User: The target is YafQ, a bacterial mRNA interferase toxin.

Target sequence: MLALVWSRRFKKDYARCLSQGKDMRTLDTLLSLLMNAKPLPPQYTDHPLKGEWAHYRDAHIEFDWILIYRIDRESKSLLLAALGSHSEIL

Starting nanobody: EVQLVESGGGLVQPGGSLRLSCVGSGRTFSFNIWGWYRQAPGQEPEFLARIWKTGVTDYADSVKGRFTISRDLAKSTVYLQMDYLKPEDTAVYYCNAIDMINSEEAWGQGTQVTVSS

Co-folded model of the target and the binder:
């Protein structure tokens, strides 16, 4: 079971997505799977990132709504780094 | 400041049931996540169940099928129904709430659950 940690950027991204009327239930479902260390179903197209985002992963909540996250196995934590569209983040 | 108060703990025989309550005060409507944890003496804290503001729930494998988290938003209350209790469920039970927007986390003081014949 992973402890939840979030960045200042994620906090701002979260508030923006909420104000945009995004379906936050779909985000909560993804976070539940990640926090329980469950395998992600294929629809999330979960994959590692490179370059500046090395060690982070990209999971698609919807077509152009993505979560950037990292798992720290030493501290047993799930770090939420960014949330939004590809153009808002990448 | 948000305060959380647990209640409903006590002594129960193996196979019995208890229902814990966690009552929040203050601005509990802004909280995203509510959870239950437990800690037995000499043990690390253990996550049990979590309910999100949206209604999504998840459970630790150790209690899945026996424990059920639920909520009454009008009463600012989260519940943990515990069925088929075993001696290894003996612990202090804590509720927790997280507000991701305001970066705030609150914990209750705990309620003792003892499962013994």
């Amino acid at each position: 079971m992973l402890a939840l940690v979030w960045s200042r950027r994620f906090k701002k991204d979260y508030a923006r997505c909420l104000s945009q009327g995004k379906d936050m239930r779909t985000l909560d479902t993804l976070l539940s799977l990640l926090m329980n260390a469950k395998p992600l179903p294929p629809q999330y197209t979960d994959h590692p990132l490179k370059g500046e985002w090395a060690h982070y992963r990209d999971a698609h909540i919807e077509f152009d709504w993505i979560l950037i996250y990292r798992i720290d196995r030493e501290s047993k934590s799930l770090l939420l780094a960014a949330l939004g569209s590809h153009s808002e983040i990448l | 400041e948000v305060q959380l108060v647990e209640s409903g703990g006590g002594l129960v025989q193996p196979g019995g049931s208890l229902r814990l309550s966690c009552v929040g005060s203050g601005r509990t409507f802004s909280f995203n996540i509510w959870g239950w944890y437990r800690q037995a003496p000499g043990q690390e804290p253990e996550f049990l169940a979590r309910i999100w503001k949206t209604g999504v729930t998840d459970y630790a494998d150790s209690v899945k099928g026996r424990f059920t988290i639920s909520r009454d938003l009008a009463k600012s209350t989260v519940y943990l129904q515990m069925d088929y209790l075993k001696p290894e469920d003996t612990a202090v039970y804590y509720c927790n709430a997280i507000d991701m927007i305001n970066s705030e986390e609150a914990w209750g003081q705990g309620t003792q659950v003892t499962v013994s014949s």

All structures and outcomes here are computed predictions, with nothing measured in the lab.

Numbering each chain sequentially, what does Met100Tyr + Ser103Gly do in the binder's CDR3?

Model: It comes out behind the starting design in the prediction. Tyr100 keeps methionine's contacts with target Leu4, Phe10 and Tyr14, and adds packing and a backbone hydrogen bond with Trp6. However, Gly103 cannot make serine's hydrogen bond to target Lys11, and binder Asp61 loses its salt bridge to Lys38. These losses may outweigh the added packing.

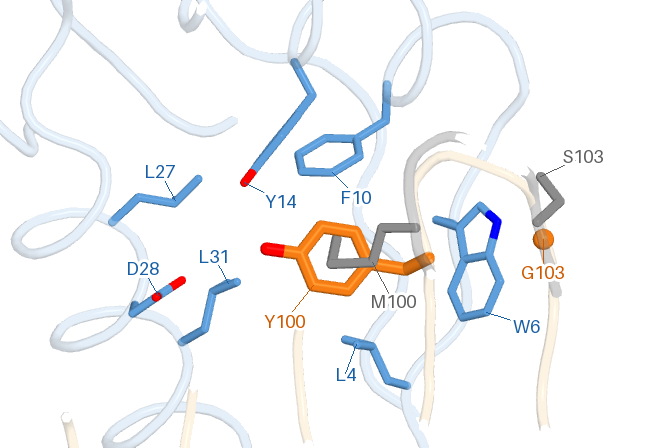
Met100Tyr + Ser103Gly near target Leu4, Trp6, Phe10 and Tyr14, with old side chains gray, new ones orange and target residues blue. Dashes in these pictures mark polar contacts in a single prediction; only those that persist from model to model count as bonds in the text.

User: What about Asp58Thr + Asn102Tyr?

Model: This design falls far behind, with no reliable predicted pose. Asp58 in CDR2 originally hydrogen-bonds to target Ser32 and rests against Asn36, while Asn102 has no stable contact. Either substitution could be responsible.

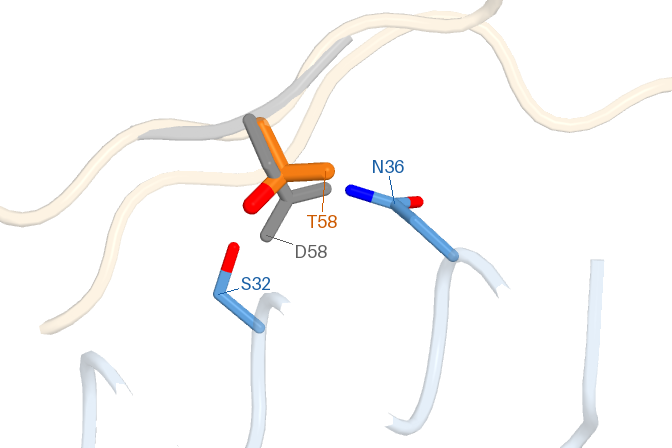
Asp58Thr near target Ser32 and Asn36, with the variant laid onto the earlier pose.

User: And Gly55Tyr + Asp58Thr?

Model: The prediction puts it behind. Position 55 in CDR2 makes no lasting contact with either side chain. Thr58 keeps the hydrogen bond to target Ser32 but stops packing against Ser32 and Asn36, suggesting a poorer fit than aspartate.

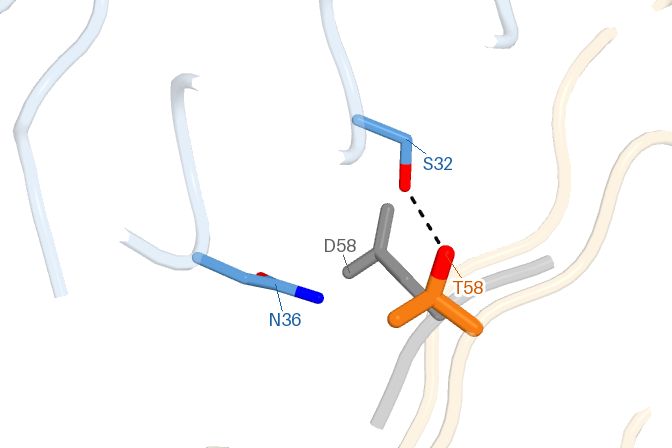
Asp58Thr beside target Ser32 and Asn36.

User: How does Arg50Val + Val56Tyr fare in CDR2?

Model: It comes out behind. Position 50 trades target Met35 for Met1, and position 56 trades Asp28 for Ser32. Binder Thr54 and Asp58 lose their hydrogen bonds to target Asp28 and Ser32 respectively, which new packing elsewhere apparently cannot offset.

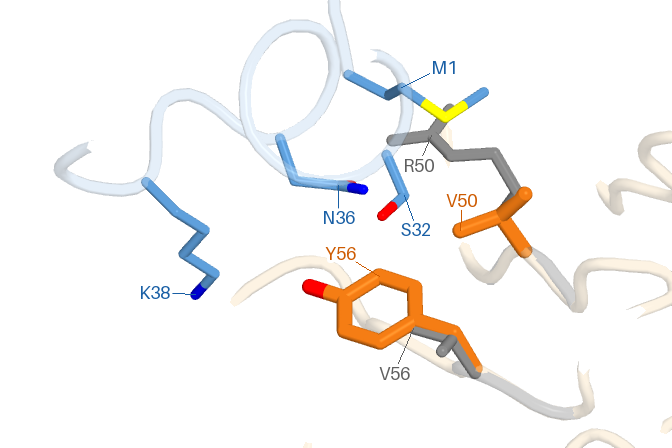
Arg50Val + Val56Tyr near target Met1, Ser32 and Asn36, with the old binder laid onto the new pose.

User: What happens with Arg50Thr + Asp58Glu?

Model: It lands far behind, and its placement is uncertain. Threonine may be too short to replace arginine against target Met35. Glutamate keeps aspartate's charge but may overshoot target Ser32.

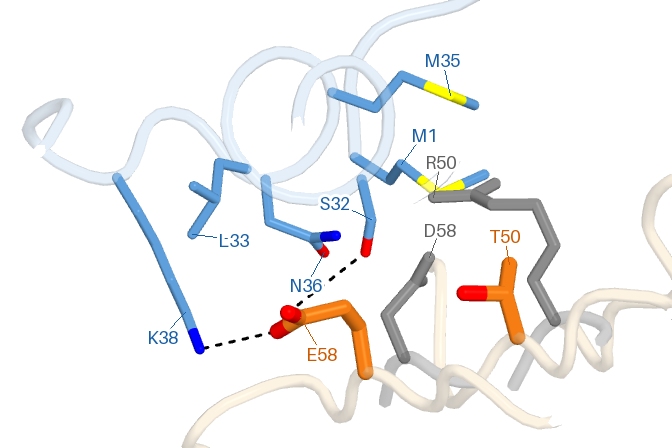
Arg50Thr + Asp58Glu near target Ser32, Met35 and Asn36.

User: And Val56Glu + Met100Ile?

Model: This also comes out far behind, without a trustworthy pose. Glu56 puts a negative charge where valine lay against target Asp28, inviting repulsion. Branched isoleucine may also fit less well than flexible methionine among target Leu4, Phe10 and Tyr14.

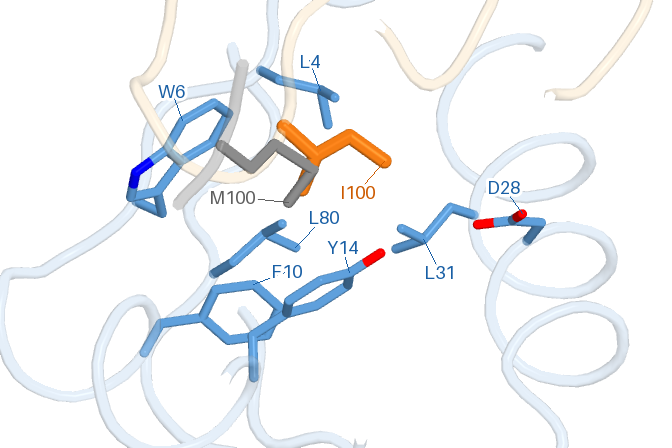
Met100Ile near target Leu4, Trp6, Phe10 and Tyr14.

User: What does Thr54Asp + Ser103Met do?

Model: The prediction places it far behind and gives no dependable pose. Thr54 in CDR2 lies against target Met24, Arg25 and Asp28, hydrogen-bonding to the latter two. An aspartate there could repel Asp28, while Met103 lacks serine's hydroxyl for bonding to target Lys11.

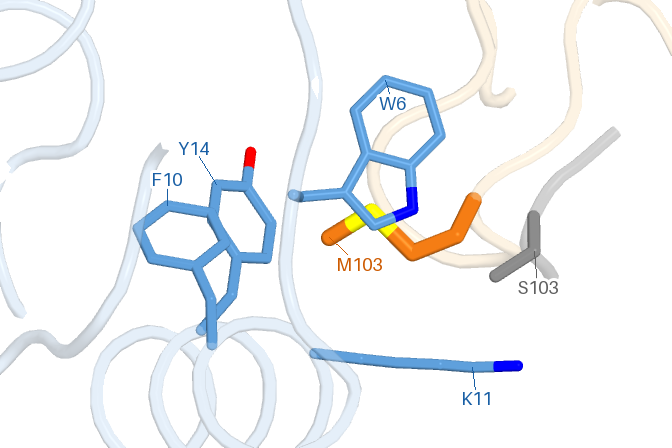
Ser103Met near target Trp6, Lys11 and Tyr14.

User: How about Trp52Phe + Ile98Leu?

Model: It comes out ahead in the prediction and becomes the best design so far. In CDR2, Phe52 keeps tryptophan's packing against target Asp28 and Leu31 and exchanges Met35 for Ser32. In CDR3, Leu98 only grazes target Leu4, where isoleucine leaned on Trp6. Binder Arg50 gains a hydrogen bond to target Asn36. The smaller ring may sit better against this helix, though the substitutions' effects cannot be separated.

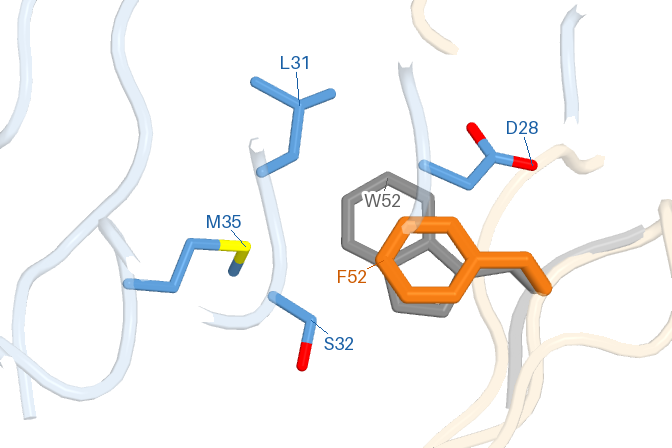
Trp52Phe against target Asp28, Leu31, Ser32 and Met35.

User: Building on that, what about Arg50Val + Phe52Arg?

Model: It drops far behind the best design so far, with no credible pose. Valine gives up arginine's reach to target Met35 and Asn36. Arg52 could in principle pair with target Asp28, but it replaces a ring that suits hydrophobic Leu31.

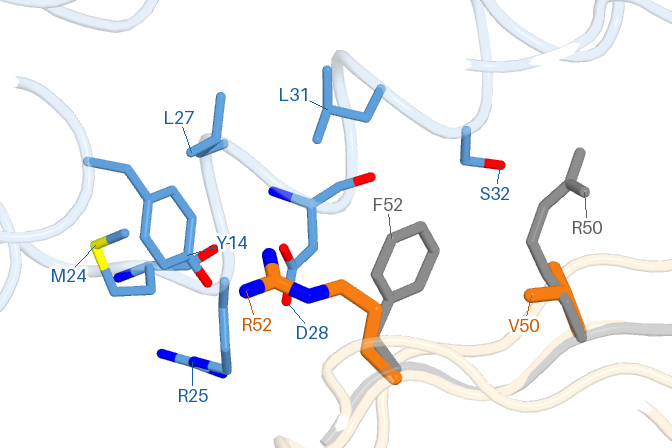
Arg50Val + Phe52Arg near target Asp28, Leu31 and Ser32, with the variant laid onto the earlier pose.

User: And Phe31Ile + Ile101Leu?

Model: This pair comes out ahead and is carried forward. Position 31 in CDR1 has no steady contact before or after. Leu101 in CDR3 keeps target Tyr14 and adds Ala15, perhaps because leucine branches farther from the backbone. Binder Leu98 now packs against target Leu4, although Met100 loses Phe10.

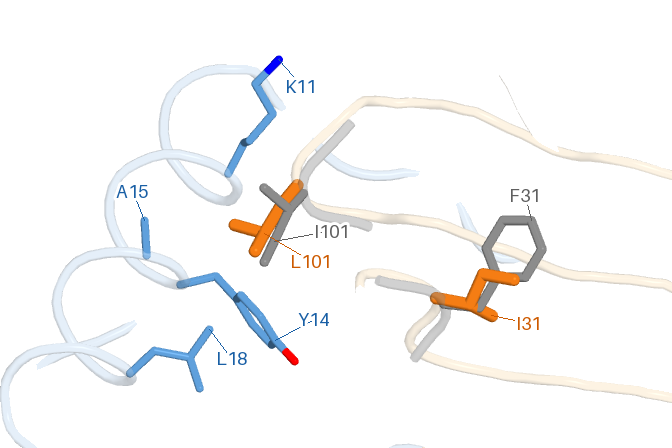
Phe31Ile + Ile101Leu, with target Tyr14, Ala15 and Leu18.

User: What about Phe29Ser + Met100Tyr?

Model: The prediction puts it ahead, making it the best design so far. Neither residue at position 29 in CDR1 holds a contact. Tyr100 retains methionine's packing on target Trp6 and Tyr14 and its backbone hydrogen bond to Trp6, while adding Leu4 and Phe10. A ring plausibly fills this aromatic patch better. Tyr100 came out behind alongside Gly103, so the accompanying substitution or the background seems to matter.

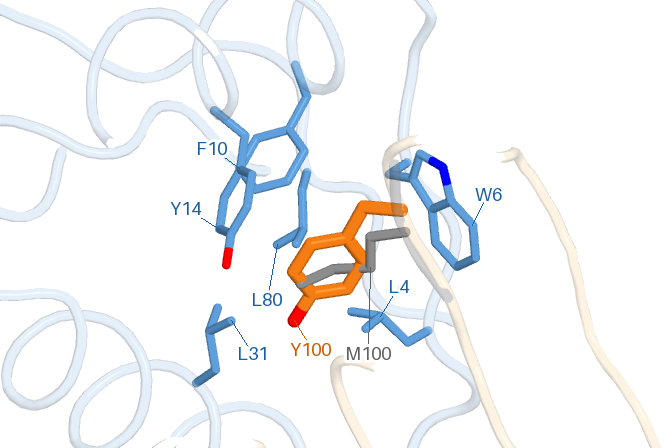
Met100Tyr among target Leu4, Trp6, Phe10 and Tyr14.

User: How does Asp58His + Leu98Val compare?

Model: It comes out far behind. His58 preserves aspartate's hydrogen bonds to target Ser32 and Asn36 and adds packing on Leu33. The shorter Val98 loses target Leu4 and only brushes Trp6, and binder Asn32 loses its hydrogen bond to target Tyr14. Looser packing may contribute.

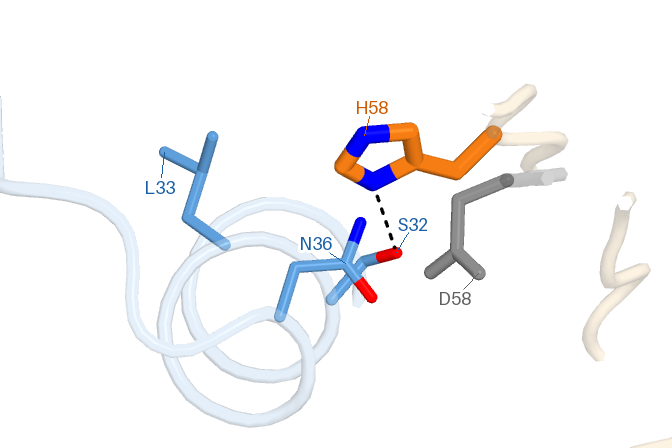
Asp58His beside target Ser32, Leu33 and Asn36.

User: And Leu98Tyr + Tyr100Phe?

Model: It comes out about level, so neither substitution is kept. Tyr98 covers target Leu4 and Trp6 as leucine did. Phe100 keeps tyrosine's contacts and adds target Leu31 and Leu80, while binder Ser103 loses its bond to Lys11. The hydroxyl at position 100 appears dispensable in this combination.

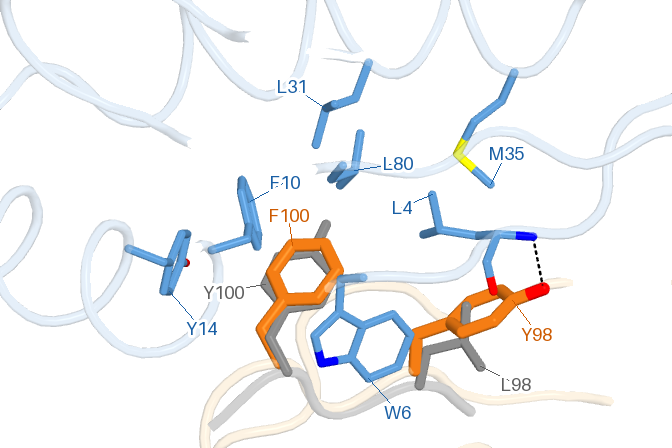
Leu98Tyr + Tyr100Phe near target Leu4, Trp6, Leu31 and Leu80.

User: What does Asp58Ala + Ser103Ile give?

Model: It finishes far behind in the prediction. Ala58 cannot make aspartate's hydrogen bonds to target Ser32 and Asn36. Ile103 swaps the hydrogen bond to target Lys11 for packing on Trp6, Arg8 and Lys11, and binder Leu101 loses Tyr14 and Ala15. Nonpolar contact seems a poor replacement for these bonds.

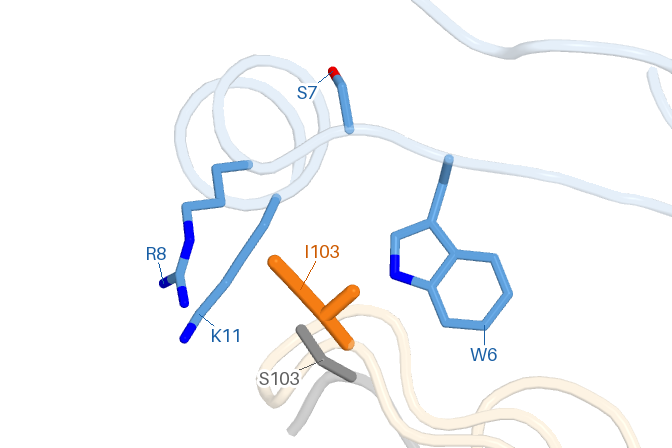
Ser103Ile near target Trp6, Arg8 and Lys11.

User: How about Gly55Ser + Asp99Leu?

Model: This design comes out far behind. Ser55 loses glycine's faint contact with target Arg25, and Leu99 in CDR3 skims target Trp6 just as aspartate did. The contacts do not explain so large a drop, though these residues may shape their loops.

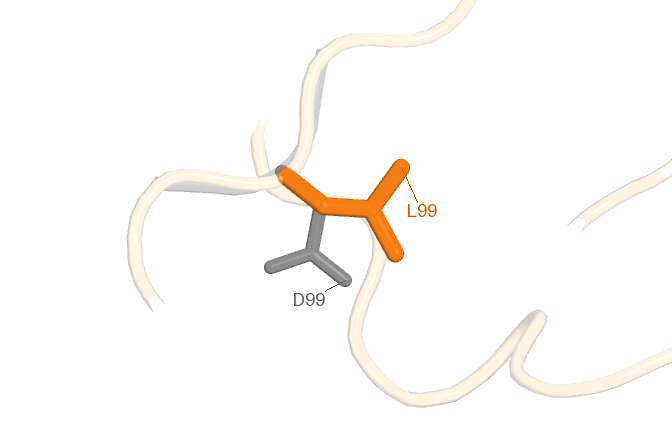
Asp99Leu, with no target residue close enough to be drawn.

User: And Arg50Lys + Asp99Trp?

Model: The prediction leaves it far behind. Lys50 moves off target Met35 to pack on Met1 and Ser32 and hydrogen-bond with Ser32 and Asn36. Trp99 loses aspartate's light touch on target Trp6. Binder Asn32, Phe52 and Thr54 lose target Tyr14, Leu31 and Met24 respectively, so the new bonds may come at the cost of the wider fit.

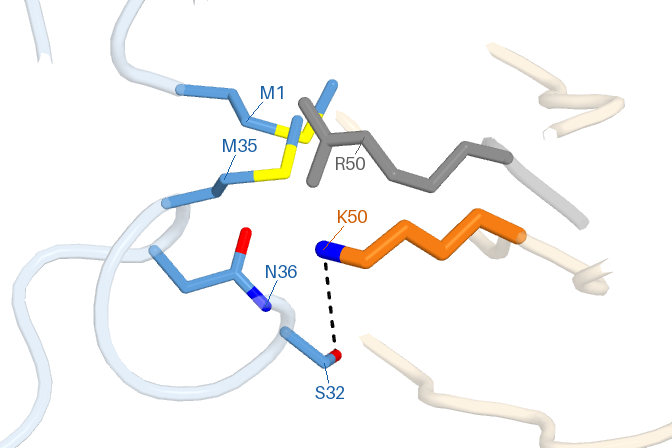
Arg50Lys near target Met1, Ser32, Met35 and Asn36.

User: What happens with Phe52Tyr + Lys53Thr in CDR2?

Model: It comes out far behind, in a different pose. Tyr52 keeps target Asp28 but leaves Leu31 and Ser32 for Met24 and Arg25. Thr53 packs against Asp28 and makes a backbone hydrogen bond to it, where lysine hardly reached it. The added hydroxyl at position 52 may be awkward beside Leu31, but either substitution could drive the shift.

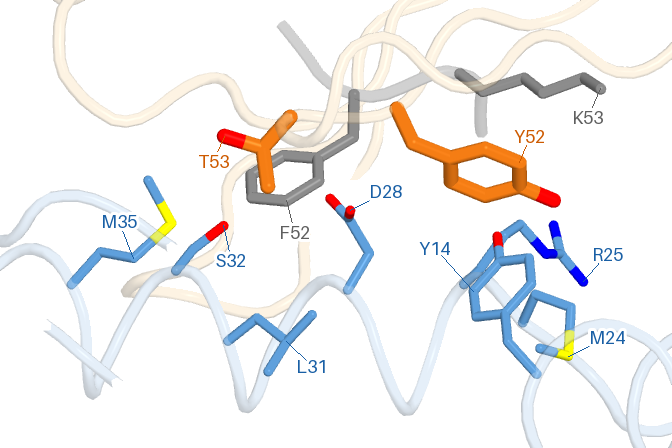
Phe52Tyr + Lys53Thr near target Met24, Arg25, Asp28 and Leu31.

User: And Gly55Ala + Leu101Phe?

Model: This falls far behind too. Ala55 loses the slight contact with target Arg25. Phe101 keeps target Tyr14 and the backbone hydrogen bond to Lys11 but trades Ala15 for Trp6. Binder Asn32, Phe52 and Leu98 also lose contacts, suggesting that the added bulk unsettles the fit.

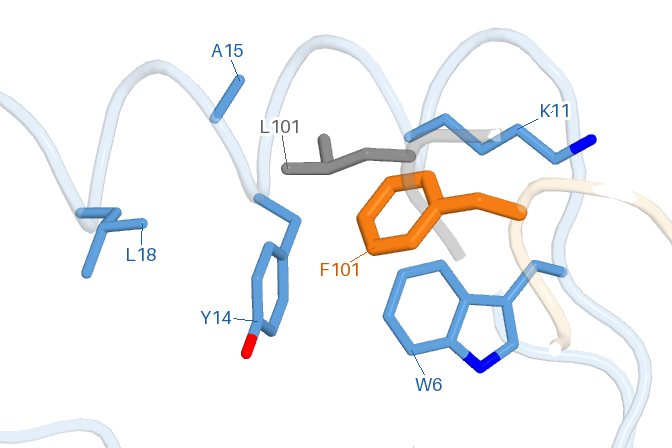
Leu101Phe near target Trp6, Lys11, Tyr14 and Ala15.

User: What about Val56Lys + Asp58Ser?

Model: It comes out far behind, and the pose is unreliable. Lysine might be expected to suit target Asp28, which valine rests against, but Arg25 is also nearby. Ser58 may be too short to reproduce aspartate's bonds to target Ser32 and Asn36.

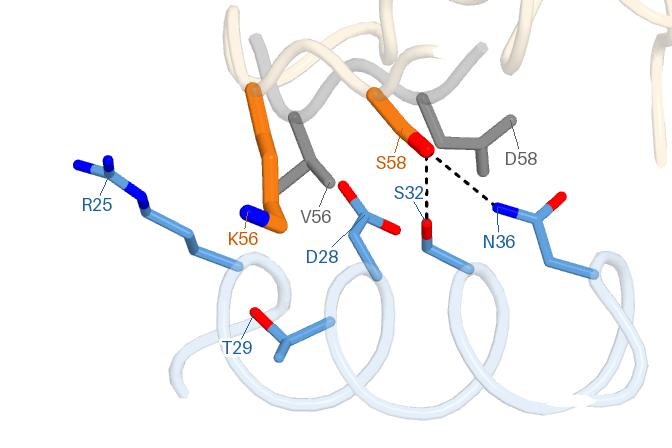
Val56Lys + Asp58Ser near target Arg25, Asp28, Ser32 and Asn36.

User: Which design is best overall?

Model: The one carrying Phe29Ser + Phe31Ile + Trp52Phe + Ile98Leu + Met100Tyr + Ile101Leu. It comes out far ahead of the start in the prediction, with a confidently modelled interface.

Final sequence: EVQLVESGGGLVQPGGSLRLSCVGSGRTSSINIWGWYRQAPGQEPEFLARIFKTGVTDYADSVKGRFTISRDLAKSTVYLQMDYLKPEDTAVYYCNALDYLNSEEAWGQGTQVTVSS

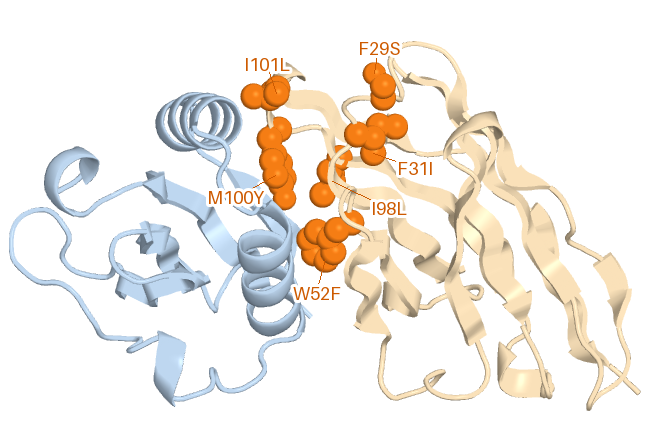
The final complex, with the target pale blue, the binder pale orange and side chains that differ from the start as orange spheres.

User: What does this target want from a binder?

Model: The predictions favor hydrophobic CDR3 side chains against the target's Leu4, Trp6, Phe10 and Tyr14 patch: leucine or possibly tyrosine at 98, an aromatic ring at 100, and leucine at 101, reaching Ala15. Around these, binder Asn32 and Ser103 supply hydrogen bonds to target Tyr14 and Lys11.

Along the target helix from Met24 to Asn36, they favor Phe52 against Leu31, Arg50 against Met35, and small, uncharged Thr54 and Val56 beside Asp28. Binder Asp58 bonds to target Ser32 and Asn36, and every design replacing it comes out behind.

They disfavor charges at binder positions 52, 54 and 56, shortening Arg50 or Leu98, removing the hydroxyl of Ser103, and replacing Gly55 or Asp99 despite their minimal contacts. Since all substitutions come in pairs, these preferences at individual positions remain inferences.